User: My target is L-fuculose phosphate aldolase from Methanocaldococcus jannaschii: MDKKQFIKICRKLYDRKYVVGSGGNVSVKEGDKIYLTPTGSILGFLKEDDIAEMDLDGNVIKGKPTSEKNLHLMIYRKRNDINAIIHTHSLISTFLSTINKEIELLTPEGKIFLKKIGYVDYYEAGSLKLAEETAKRDEDVIILKNHGVVCLGKDLIDAYIKVEVLEEQAKLTLLNLLVKK

The starting nanobody is: EVQLVESGGGLVQPGGSLRLSCAASGFTFETFYMSWVRQAPGKGLEWIGVISPSEETNYNPSLKSLVTISRDNSKNTLYLQMNSLRAEDTATYYCARALGYDPSIDTPGIDIWGQGTTVTVSS

Modelled complex:
């Protein structure tokens, strides 16, 4: 697993303000091992040695994984085609969910990279129910209503691209609403 | 080592009730879907039902009136309550670990099976 790439993506998420404070979490699956951001971490401050590890049976191998570890774990158990998961609190995407406005795919990049957006009702952060309901989705981009977003990728770069493209579609959706008034 | 050990089987009279238990070890039980499956003598496997980590249940429609699946995550134990038992409920009952549940197709990824416990319903 490329730990330098992992840390670089976490820093980029923080610098681009997709996460605030200790919010957000990232994982990469390689074989039967999952590498995850630790609980309580600030993504922009992570070091390679801070990266937690667990297996697909749910055993913790190293460190203290994110409080959303079960969200990541249950998705990986169901989706053999997914090897990276990024959870952010992207501001505009999250805002639109609080007013029950679906994000529109307004550009070719939105349609190509996101394809279809899934939605999950509000459940308590870190709960098994949130993890279960999210893992039931077939989409690669999932809005957690009143909470944030989850982007799935075949690798970390693929998941990251979806984070960027999603928030841009959310901004365009919001601007479209404001102009039409 | 991942293990599932069933218990509570035995002889029961028609109309009787029985509760089966399955002790789980070697994995984080609370995060897995768990299932019961049975096999009557000379017959194929028959799925009974599944229970999610948050305790949502789904049952084989033909067995729904006979069975209740529950779990105790603090004891790493899965349960099957059977009521109003009939001779055709005579079978070996298996505890199983599942990776998830899709009601539109086969139960996805049963990856670990117990050895089974035998229930005989007879006068």

How does it sit on the target?

Expert: All structures and binding changes here are computed predictions, not measurements. Numbering is sequential along each chain, not by an antibody scheme.

In CDR1, F27 and T28 meet the target loop around D57 and G58, T31 hydrogen-bonds to target R77, and F32 lies against target D57 and R77. In CDR2, P53 rests on target M74, L128 and E132, while S52 and S54 hydrogen-bond to that glutamate and E56 pairs with target K129 and K136. In CDR3, R97 forms a salt bridge with target D57, and L99 touches target R77.

User: Verdict on E56W with L99E?

Expert: Predicted to be strongly detrimental. The mutant has no reliable docking position, so its contacts are unknown. Tryptophan cannot keep the salt bridges to target K129 and K136, and glutamate replaces a hydrophobic contact on target R77, but neither mutation can be blamed individually.

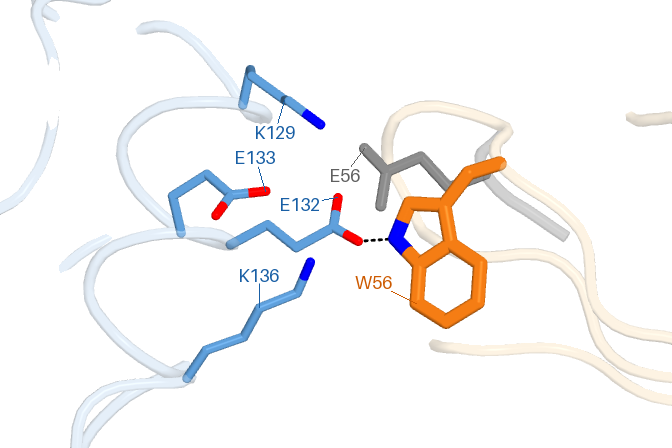
E56W beside target K129, E132, E133 and K136, with the old side chain gray, the new one orange and target residues blue. The close-ups each come from a single predicted structure, whose polar contacts are dashed; the description keeps to bonds found in a majority of the models.

User: Is T31N with E56D deleterious to binding?

Expert: No, it is predicted to be neutral. Binder N31 hydrogen-bonds to target N70 instead of R77, and the shorter D56 pairs with target K129 but not K136. New CDR1 contacts with target N59 and L73 may offset the losses. The starting design remains the current lead.

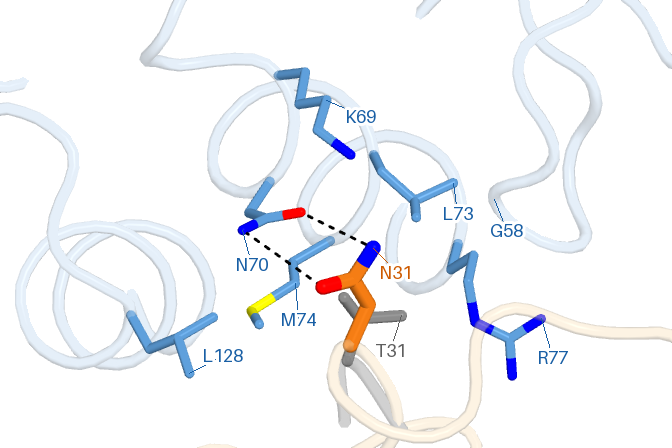
T31N with target N70, L73, M74 and R77.

User: What is the expected affinity change for T28N?

Expert: None to speak of. Asparagine, also small and polar, preserves threonine's backbone hydrogen bond with target D57 and its contacts with target G58. Binder L99 loses touch with target R77 at no evident cost. The mutation is not kept.

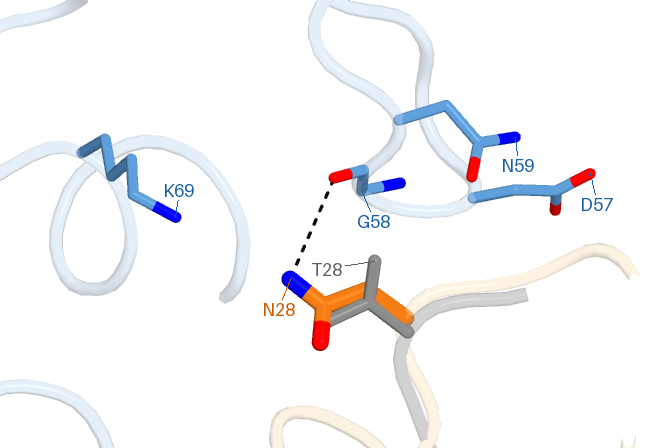
T28N with target D57, G58, N59 and K69.

User: Verdict on F32D with S54N?

Expert: Strongly detrimental in the prediction, with no dependable placement. Aspartate would put a negative charge where the ring lay against target D57, and asparagine may not fit serine's bonding arrangement with target E132. Either could be responsible.

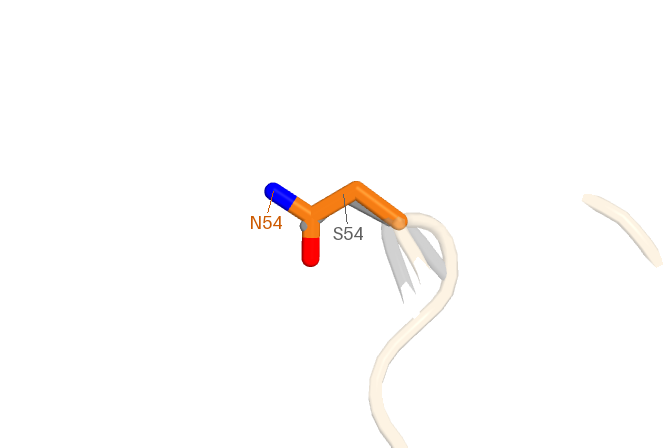
S54N with the old binder superimposed on the new pose, where no target residue is near enough to draw.

User: Is F32W deleterious to binding?

Expert: No; it is predicted to be advantageous. Tryptophan still lies against target D57 and R77, and adds a hydrogen bond to the D57 backbone. Its ring NH, a donor that phenylalanine lacks, plausibly explains the gain. This mutant becomes the current lead.

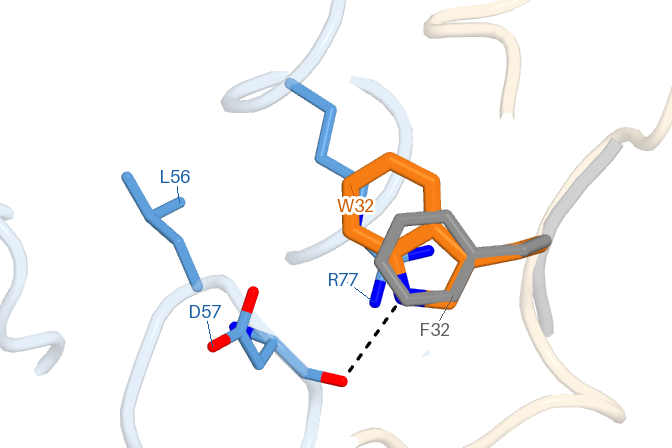
F32W with target L56, D57 and R77.

User: What is the expected affinity change for T31F with R97H?

Expert: A large decrease, and the modelled pose is uncertain. Phenylalanine lacks threonine's hydroxyl for bonding to target R77, while histidine, shorter and mostly uncharged, is unlikely to replace arginine's salt bridge with target D57. Their effects cannot be separated.

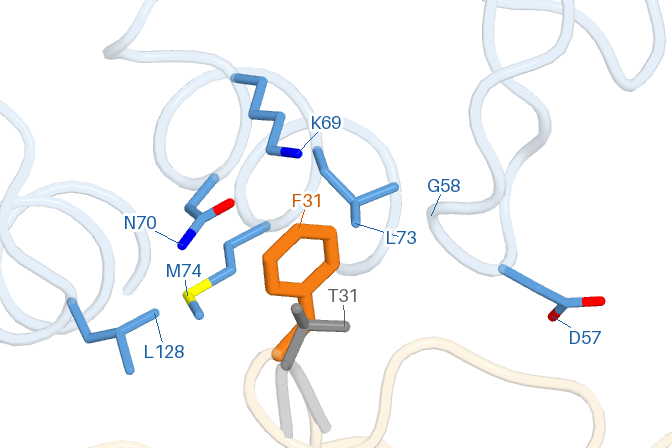
T31F with target D57, N70, L73, M74 and L128.

User: Verdict on G100Y with P103E?

Expert: Predicted to be slightly beneficial. Neither CDR3 position touched the target consistently before. Now Y100 rests against target K78, and E103 forms a salt bridge with target K136. A ring suits lysine's hydrocarbon stem and a carboxylate its charged tip, so either may help. Meanwhile, binder F27 and T28 give up some contacts with the target's D57 loop. Both mutations join W32 in the current lead.

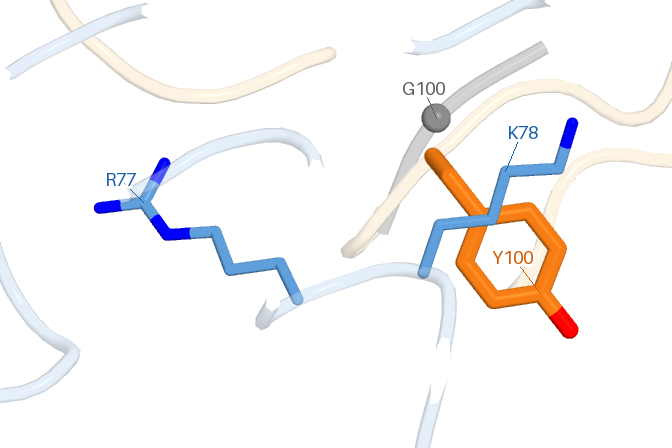
G100Y with target R77 and K78.

User: Is T28A deleterious to binding?

Expert: No, the prediction is neutral. Threonine's side-chain hydrogen bonds to target D57 disappear, but alanine bonds to it backbone to backbone and touches target G58. Binder F27 regains contact with target D57, while W32 loses its hydrogen bond there. The exchanges appear to balance, and the current lead keeps T28.

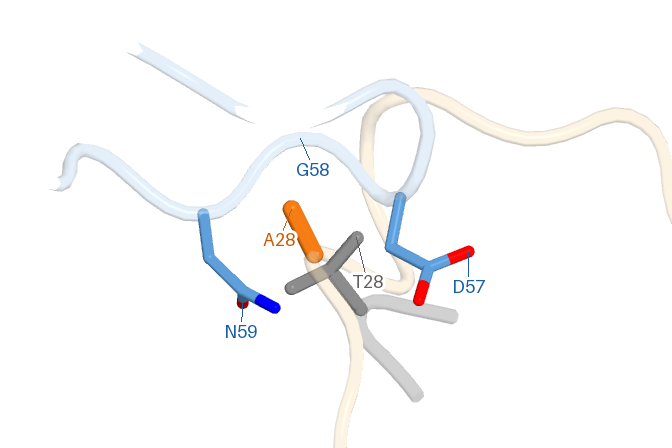
T28A with target D57, G58 and N59.

User: What is the expected affinity change for S54N with L99Y?

Expert: A large decrease, with no trustworthy pose. Asparagine may disturb serine's hydrogen bonds to target E132, and tyrosine may crowd target R77 where leucine fitted. Both mutants containing S54N fare badly, which casts suspicion on it without isolating it.

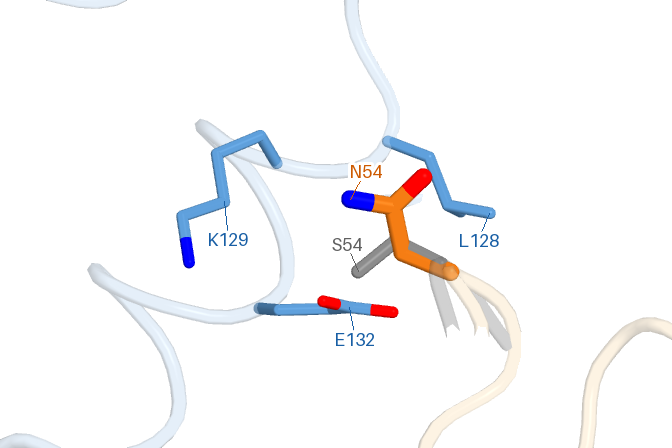
S54N with target L128, K129 and E132.

User: Verdict on T28A with W32F?

Expert: Slightly beneficial, as modelled. Binder A28 again trades threonine's bonds for backbone pairing with target D57 and contact with G58. Binder F32 gives up tryptophan's hydrogen bond and lies against target D57 and R77. Since T28A alone is neutral, phenylalanine seems preferable alongside alanine, although tryptophan does better in the starting design. The contacts do not clearly explain that reversal. This mutant becomes the current lead.

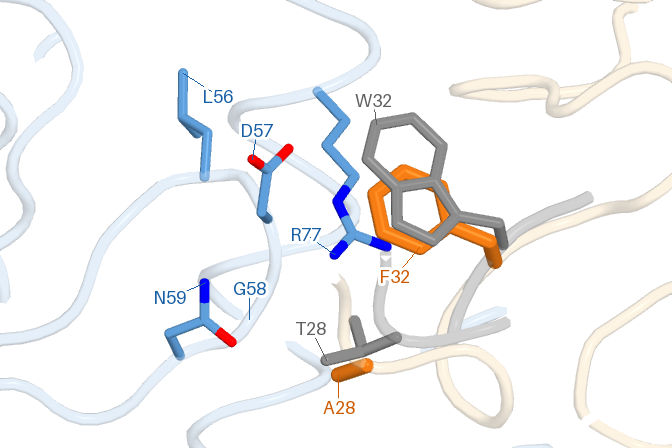
T28A and W32F with target L56, D57, G58, N59 and R77.

User: Is A28H with P53R deleterious to binding?

Expert: Yes, it is predicted to be severely deleterious, and no settled pose emerges. Compact proline fits against target M74, L128 and E132, a partly hydrophobic patch that may not accommodate a long, charged arginine. Histidine could also crowd the target's D57 loop.

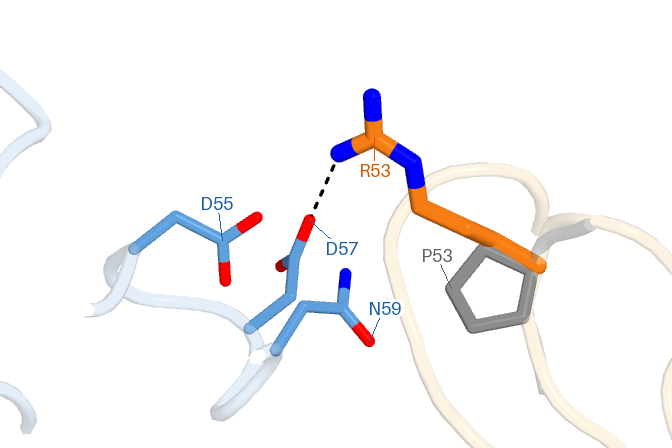
P53R with target D55, D57 and N59, the old binder superimposed on the new pose.

User: What is the expected affinity change for S52G with Y100F?

Expert: Essentially none. Binder F100 still rests on target K78, suggesting tyrosine's hydroxyl is dispensable. Glycine loses serine's hydrogen bond to target E132, but binder Y33 now bonds to that glutamate and touches target M74, perhaps compensating. The current lead is unchanged.

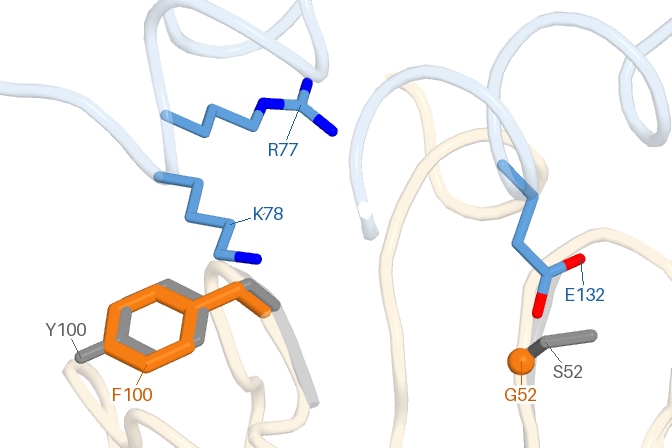
Y100F and S52G with target R77, K78 and E132.

User: Verdict on E30F with P53K?

Expert: Predicted to be strongly detrimental, leaving the binder's placement unresolved. Binder E30 only grazes target L128, whereas P53 sits against target M74, L128 and E132. Losing proline is thus the likelier cause, though E30F may contribute.

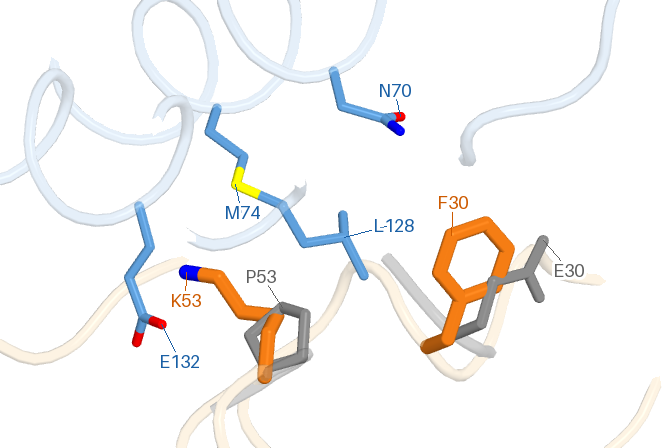
P53K and E30F with target N70, M74, L128 and E132.

User: Is T31I with P53F deleterious to binding?

Expert: Yes, the computed loss is large. Binder I31 keeps the backbone bond to target R77 and touches L128, but loses the hydroxyl's bond. Binder F53 meets the same residues as proline, yet A28 loses hold of the target's D57 loop and S54 loses its backbone bond to target E132. The added bulk may shift the binder out of register.

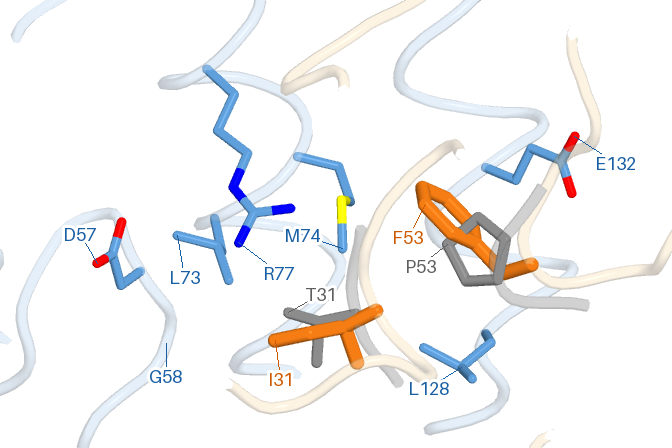
T31I and P53F with target D57, M74, R77, L128 and E132.

User: What is the expected affinity change for S52N with L99Q?

Expert: A decrease. Binder N52 only brushes target E132, where serine made a hydrogen bond, and Y33 does not step in as it does in the S52G mutant. Binder Q99 still touches target R77 but is more polar than leucine. Either mutation could account for the loss, and neither is kept.

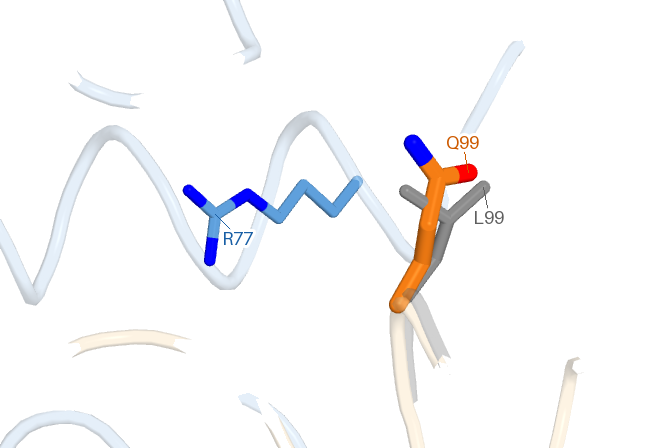
L99Q with target R77.

User: Which design comes out best overall?

Expert: The one carrying T28A, G100Y and P103E, with F32 restored: EVQLVESGGGLVQPGGSLRLSCAASGFAFETFYMSWVRQAPGKGLEWIGVISPSEETNYNPSLKSLVTISRDNSKNTLYLQMNSLRAEDTATYYCARALYYDESIDTPGIDIWGQGTTVTVSS

Its predicted binding is far better than the starting design's, with moderate confidence in the modelled interface.

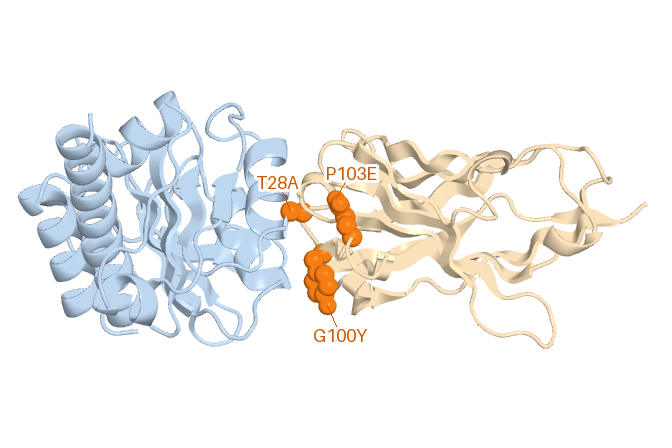
The final complex, with the target pale blue, the binder pale orange and side chains that differ from the start as orange spheres.

User: What does this target want from a binder?

Expert: Around target D57 and R77, the predictions favor an aromatic ring at binder position 32, a small hydrogen-bonding residue at 31 and arginine at 97. Position 28 can bond through its backbone, so alanine suffices. Around target M74, L128 and E132, they favor binder P53 flanked by serines, with S52 apparently the more replaceable. The target's lysines suit acidic residues at binder positions 56 and 103 and an aromatic ring at 100.

The predictions argue against bulky residues at binder positions 31 and 53, and against replacing S54, R97 or L99, removing the ring at 32 or removing the charge at 56. Those cautions all come from paired mutations, so each remains an inference.